# Substitutions in a minibinder against a Crp/Fnr family regulator

The surface covered on this Crp/Fnr family transcriptional regulator was mostly helical, with nonpolar side chains lying among charged ones and with neighboring strands and loops completing the site. A 63-residue minibinder lay across it with two helices.

Target sequence: MAAISNIDLVRRVPMFSVLTEAQAWTLSQSIVKKRFKRGECIVEQGGRSNALFIILAGRARVVSVDAKGREVILAVLHPGDYVGEMSLIDGEPHSASVSAEVQTDVLMLGRVAFLQSLPENTSMSFSIMRGLVHRLRRADSKIESLALMDVYGRVARALMEMSEEDNAERIIRSKLSRQDLAKMVGASREMVSRVMKDFEQQGLVIERDDGTTLVREHMASLL

Starting binder: MKRYLEFLIRSLLSFFRIVAKKDRSPETFRFFNEVFENIDIIAKRQGFLESQKLLEETIEEVS

Predicted structure:
């Protein structure tokens, strides 16, 4: 079993797919792979970093602390997503923390290499900007959802987003924390627990013996 | 969430300033204009006064 080379790691990142062999090799000299355990902090709110962090495998969450000291999950980052770009460009502190939700492999690209690569590869810059636009649109939609929907609708939407289609069923494979769900939808834990109990009583959510959670298709129609 | 939106807007606008220094192609500016419209709509709807000012400054700087 051979160790994965830095050039192979660069090739795994979608935003780098447009690089020539020479460009990819040059970039590979400036990257470091780092593994974060579940719950470890990748980026700390208020801190500064000299690297772009790109998710290679696993999953991370963007978290901010609200005025009451409560944690709010702003976004979930998947392979191909990245953070830290703003601190590289203007040196400003991170506006939110990023922590590993599961074991997460991250590619770190230093400031100098990142900034030097932008002018020479417009396609990479467009990929980065498209990713930011996607996150902007999702965040705006989430704010609109919170302003226009009650807690029932916000929880239903979150459950649909966490579920995946498997054999004509929608299943959430990870353990559902009422506290995490409350952070995601911007409601109290007590309110979310009440909503989840109501969904279970209606048969819209079924917790199975194997630890998975079935989300019934009917829930989408109630949105 | 609103602070995160403002952070994303600031990030996008900073990227535009960097890219515009090196790429003045019509394709790049068509992309810029599309994103500027989206930022404008969101910033006005949400009442982000600083983001609106930053957008105007960025458009002037890159044009």
């Amino acid at each position: 079993m051979a160790a994965i080379s830095n050039i192979d790691l660069v090739r795994r990142v979608p935003m780098f797919s447009v690089l020539t062999e020479a460009q990819a090799w040059t970039l590979s000299q400036s990257i470091v792979k780092k593994r974060f355990k579940r719950g470890e902090c990748i980026v700390e709110q208020g801190g500064r970093s000299n690297a772009l962090f790109i998710i290679l495998a696993g999953r991370a969450r963007v978290v901010s602390v609200d005025a009451k000291g409560r944690e709010v999950i702003l976004a979930v980052l998947h392979p191909g997503d990245y953070v830290g770009e703003m601190s590289l460009i203007d040196g400003e502190p991170h506006s939110a923390s990023v922590s590993a939700e599961v074991q997460t492999d991250v590619l770190m690209l230093g400031r100098v290499a990142f900034l030097q690569s932008l002018p020479e590869n417009t396609s990479m810059s467009f990929s980065i900007m498209r990713g930011l636009v996607h996150r902007l649109r999702r965040a705006d939609s989430k704010i609109e959802s919170l302003a226009l929907m009650d807690v029932y609708g916000r929880v239903a939407r979150a459950l649909m987003e966490m579920s995946e289609e498997d054999n004509a069923e929608r299943i959430i494979r990870s353990k559902l924390s009422r506290q995490d769900l409350a952070k995601m939808v911007g409601a109290s834990r007590e309110m979310v627990s009440r909503v989840m109990k109501d969904f279970e009583q209606q048969g819209l959510v079924i917790e199975r013996d194997d630890g998975t959670t079935l989300v019934r298709e009917h829930m989408a129609s109630l949105l | 969430m609103k602070r995160y939106l403002e952070f994303l807007i600031r990030s996008l606008l900073s990227f535009f300033r960097i890219v515009a220094k090196k790429d003045r192609s019509p394709e790049t500016f068509r992309f810029f204009n599309e994103v500027f419209e989206n930022i404008d709509i969101i910033a006005k709807r949400q009442g982000f006064l600083e983001s609106q000012k930053l957008l105007e400054e960025t458009i002037e700087e890159v044009s």

All structures and changes in binding described here were computed, and none was measured. Each candidate was made from the parent sequence, meaning the best design up to that point.

## F15->P

Binder F15, in helix 1, rested against target E85, I89, F114, L118, I128, M129 and L132. The F15->P form was predicted to perform far worse than the parent sequence and was dropped. It could not be placed reliably on the target. Proline lacks the backbone hydrogen that helices use for hydrogen bonding, so it probably distorted helix 1 as well as removing the ring's contacts.

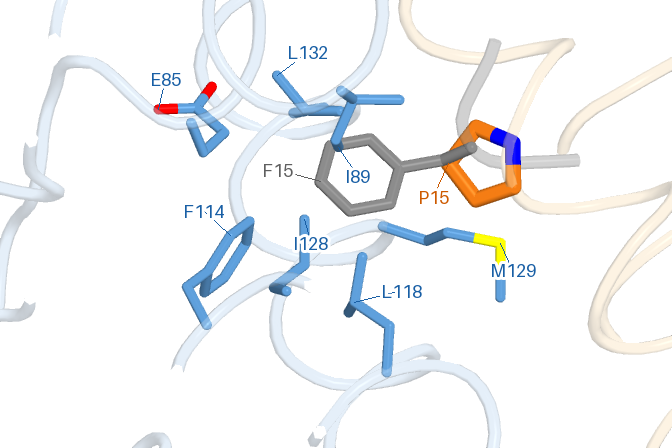
F15->P, with the old side chain gray, the new one orange, and target residues including I89, L118 and M129 blue. Dashes in these pictures mark polar contacts in a single prediction; the text follows the consensus of the predictions, so the two can differ.

## R10->V

Binder R10, in helix 1, only grazed target M86 and D90. When R10->V was modeled, it appeared to leave binding essentially unaffected, and the parent sequence stayed. Valine settled against target M86, but that small nonpolar contact apparently brought no net benefit.

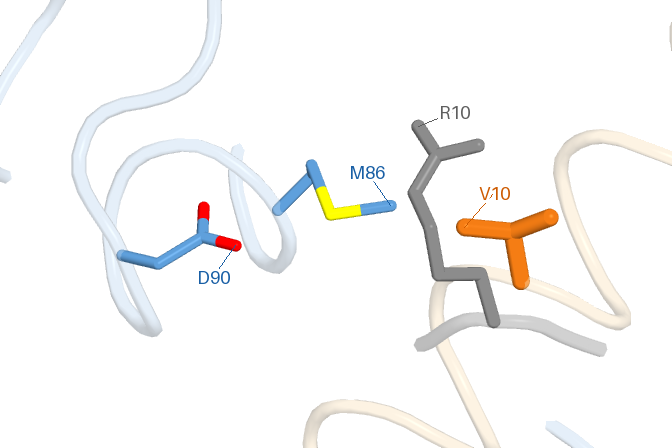
R10->V beside target M86 and D90.

## F16->A

Binder F16, in helix 1, leaned on target M129. The F16->A variant improved predicted binding and became the parent sequence. Alanine hardly reached M129, but in helix 2, binder V35 gained contact with that methionine and binder N38 with target V133. Removing the bulky ring may have let the second helix sit closer.

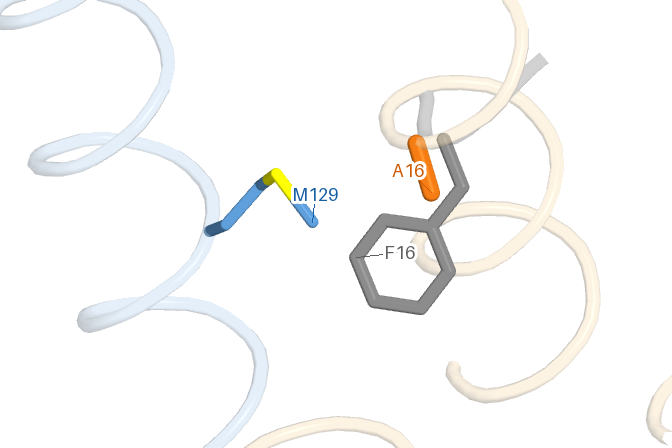
F16->A beside target M129.

## R45->D

Binder R45, in helix 2, formed a salt bridge with target D140. R45->D was worth a look, because it impaired computed binding; arginine was kept. The aspartate put a negative charge near target D140 and E144, likely turning an attraction into a repulsion.

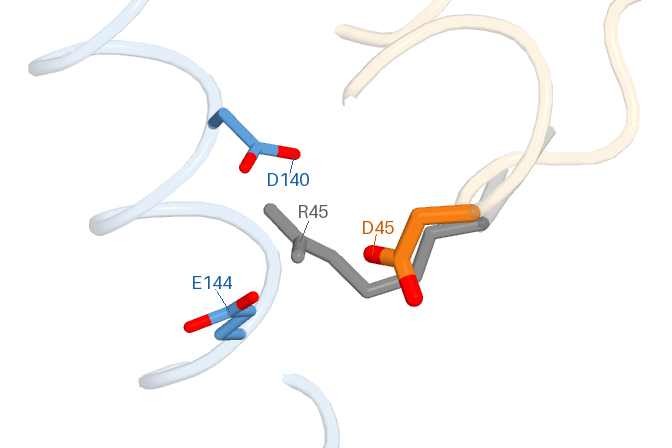
R45->D beside target D140 and E144.

## F15->G/I39->A

Binder F15 occupied the largely nonpolar patch around target L118, M129 and L132, while binder I39, in helix 2, just brushed target L136. F15->G/I39->A gave a far looser predicted binder than the parent sequence and was discarded. Glycine scarcely touched target M129, A39 remained marginal at L136, and binder S11 gained contact with target M86. An emptied patch and glycine's flexibility were plausible causes, although neither substitution was tested alone.

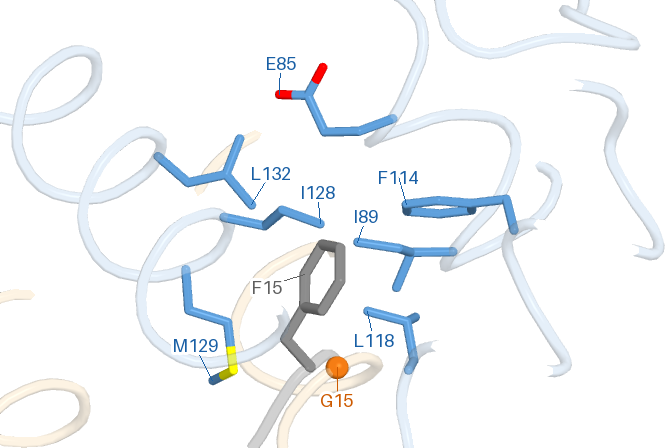
F15->G among target residues including F114, L118, M129 and L132.

## I9->M

Binder I9, in helix 1, lay against target L136. The I9->M form performed on a par with the parent sequence in the prediction and was not adopted. Methionine met the same leucine, while binder N38 lost its contact with target V133. Either nonpolar side chain seemed adequate here.

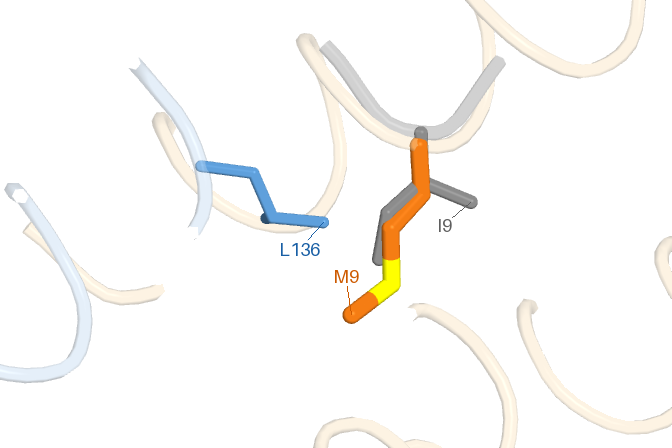
I9->M beside target L136.

## F15->I

The ring of binder F15 still stretched from target E85 and I89 to M129 and L132. In the model, F15->I appeared to enhance binding, and it was carried forward with F16->A. Isoleucine contacted target L88, L118 and M129. Elsewhere, binder I42 gained target R137 and binder M1 lost target K142.

Taken with the proline and glycine candidates, this suggested that the position needed a substantial nonpolar side chain compatible with a helix. Isoleucine may have fitted more comfortably than the ring, even though it touched less of the target.

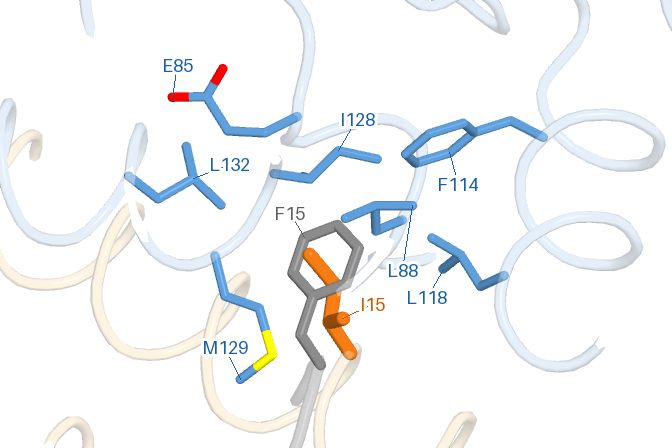
F15->I among target residues including L88, L118 and M129.

## F7->L/Q46->A

Binder F7, in helix 1, touched target E85, M86 and I89, and binder Q46, in helix 2, hydrogen-bonded to target D140. F7->L/Q46->A did essentially nothing to predicted binding, and neither substitution was kept.

Leucine met target M86 and E92, while alanine made no lasting contact. Binder R3 gained a salt bridge to target E92, binder Y4 and L8 reached target M86, and binder I42 lost target R137. Gains along helix 1 may have offset losses along helix 2.

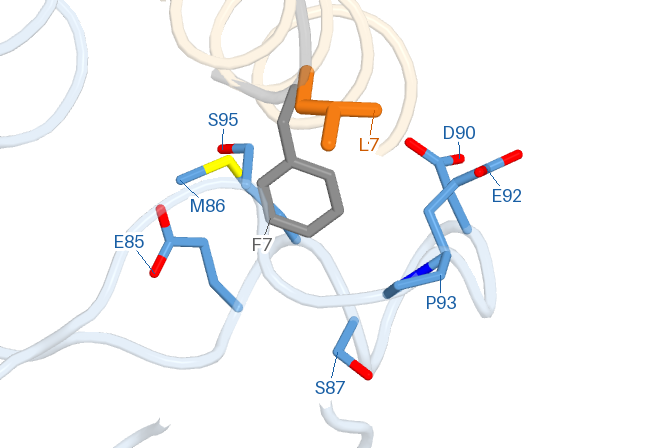
F7->L among target residues including E85, M86 and E92.

## R10->Y/R45->Y

In this parent sequence, binder R10 rested on target I89, and binder R45 paired with target D140. R10->Y/R45->Y deserved attention because it weakened modeled binding, so both arginines stayed. Y10 kept the I89 contact, whereas Y45 lay against target E144 without a salt bridge. Losing that charge pair would fit the R45->D result, though a contribution from position 10 could not be excluded.

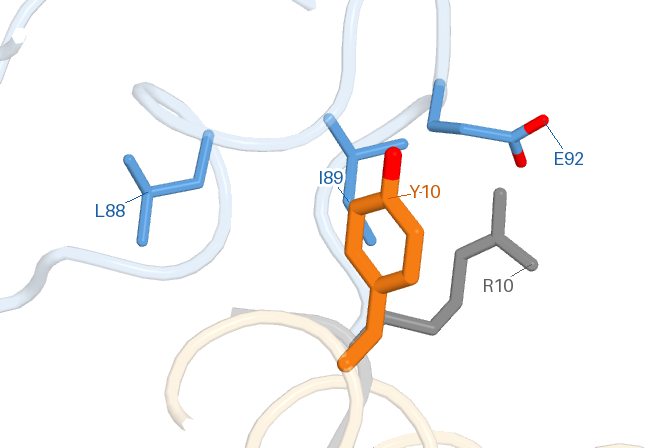
R10->Y beside target L88, I89 and E92.

## F31->V

Binder F31, in helix 2, contacted target F126, M129 and R130. With F31->V, the binder was predicted to be about as tight as the parent sequence, which was retained. Valine reached only F126, and binder D23 traded its hydrogen bond with target T122 for simple contact. The ring's extra reach seemed dispensable.

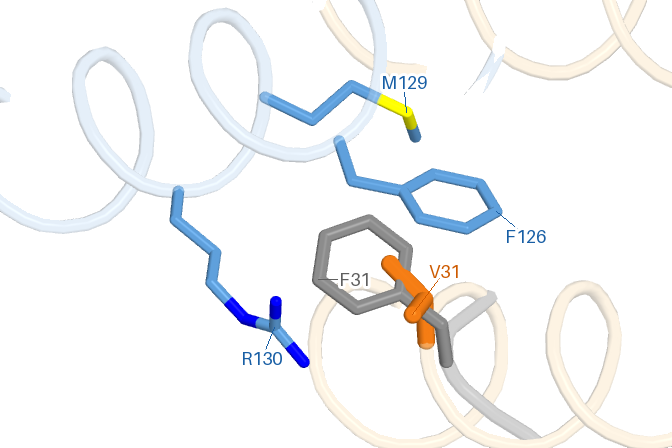
F31->V beside target F126, M129 and R130.

## S11->I

Binder S11, in helix 1, sat just within reach of target E85, M86, L88, I89 and L132. The S11->I form performed worse than the parent sequence in the computation and was set aside. Isoleucine made fuller contact with E85, M86 and I89, so contacts alone did not explain the loss. It may have crowded a space better suited to a small polar residue.

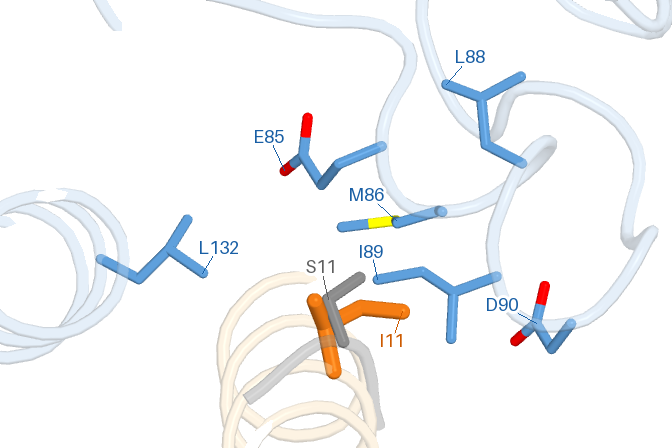
S11->I among target residues including E85, M86 and I89.

## I42->V

Binder I42, in helix 2, lay across target L136, R137 and D140. Modeling I42->V left binding apparently unchanged, and isoleucine stayed. Valine kept L136 and D140, while binder N38 took over the R137 contact, perhaps compensating for the shorter side chain. Binder K22 also lost a salt bridge with target E120.

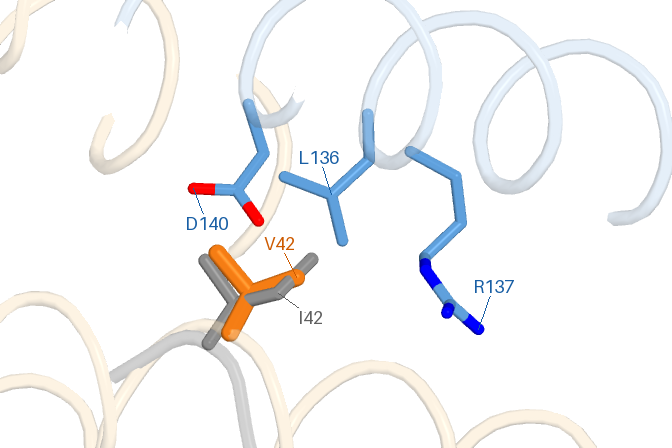
I42->V beside target L136, R137 and D140.

## K22->V

Binder K22, at the end of helix 1, touched target P119 and formed a salt bridge with E120. The K22->V variant made almost no difference to predicted binding and was not carried forward. Valine preserved only the P119 contact. Charge pairs exposed to water often contribute little, which may have been the case here.

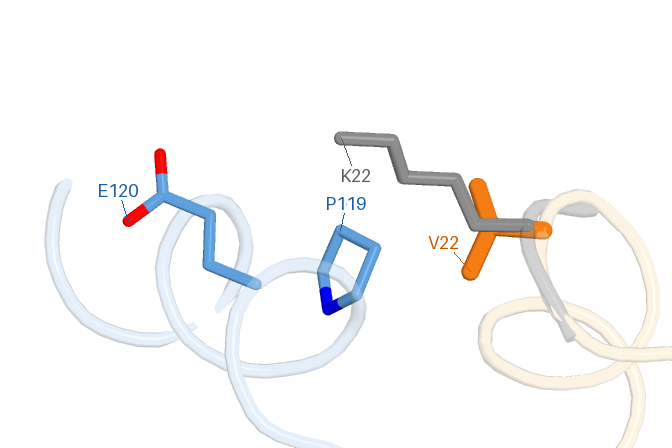
K22->V beside target P119 and E120.

## R3->E/F7->D

Early in helix 1, binder R3 skimmed target P93 and S95, while binder F7 rested on target E85, M86 and I89. R3->E/F7->D was worth a look, because it improved predicted binding, and both substitutions entered the parent sequence.

Glutamate only grazed target S95, but aspartate hydrogen-bonded to it. A short polar side chain may have suited this loop better than a ring, and acidic residues near a helix's amino end often stabilize it. Because the substitutions came together, neither could be given the credit.

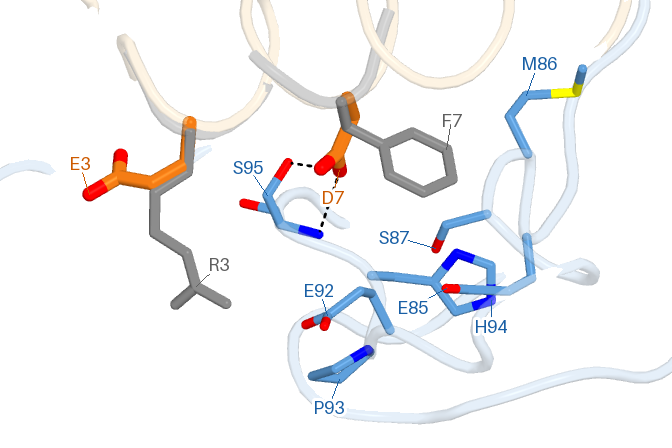
R3->E/F7->D among target residues including M86, P93 and S95.

## S14->K

Binder S14, in helix 1, touched target I89. S14->K yielded a binder expected to be about as tight as the parent sequence, so serine remained. Lysine contacted both I89 and D90 on the target but formed no salt bridge, which may explain why its charge added little.

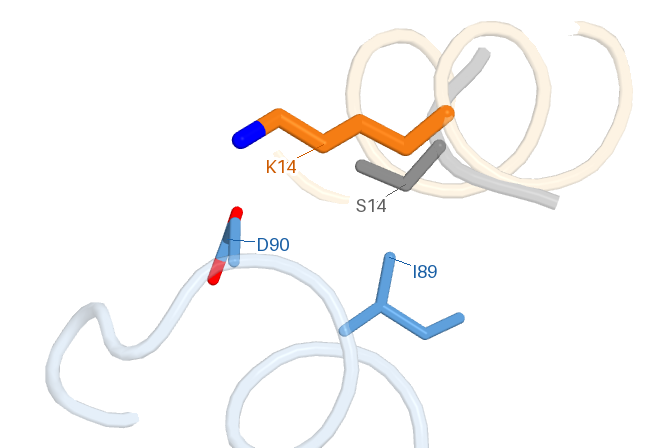
S14->K beside target I89 and D90.

## The best design and what the predictions favored

The best design carried R3->E/F7->D/F15->I/F16->A. It was predicted to bind far better than the starting binder, and its interface was modeled with confidence.

Final sequence: MKEYLEDLIRSLLSIARIVAKKDRSPETFRFFNEVFENIDIIAKRQGFLESQKLLEETIEEVS

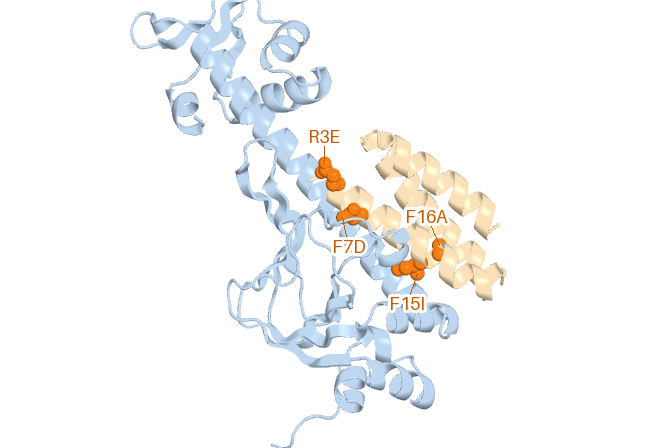
The whole final complex, with the target pale blue, the binder pale orange, and side chains that differ from the start as orange spheres.

The predictions favored a nonpolar face on helix 1, with binder L5, L8, I9, L12 and I15 covering the target from L118 and M129 to L136 and I143. Binder Y4 lay on target V62 and L74 and hydrogen-bonded to R135, while F31, V35 and I42 extended the interface along helix 2. Of these, positions 4, 5, 8, 12 and 35 were never varied, so their roles rested on modeled contacts alone. Positions 9, 31 and 42 each tolerated another nonpolar residue.

Fit appeared to matter more than bulk. The models preferred isoleucine at binder position 15, alanine at 16 and serine at 11. Among polar features, they favored the acidic pair at positions 3 and 7, near target S95, and a positive charge at 45, facing target D140. The choices to avoid were proline and probably glycine at 15, a bulky branched residue at 11, and loss of the positive charge at 45, as when an acidic side chain faced target D140 and E144.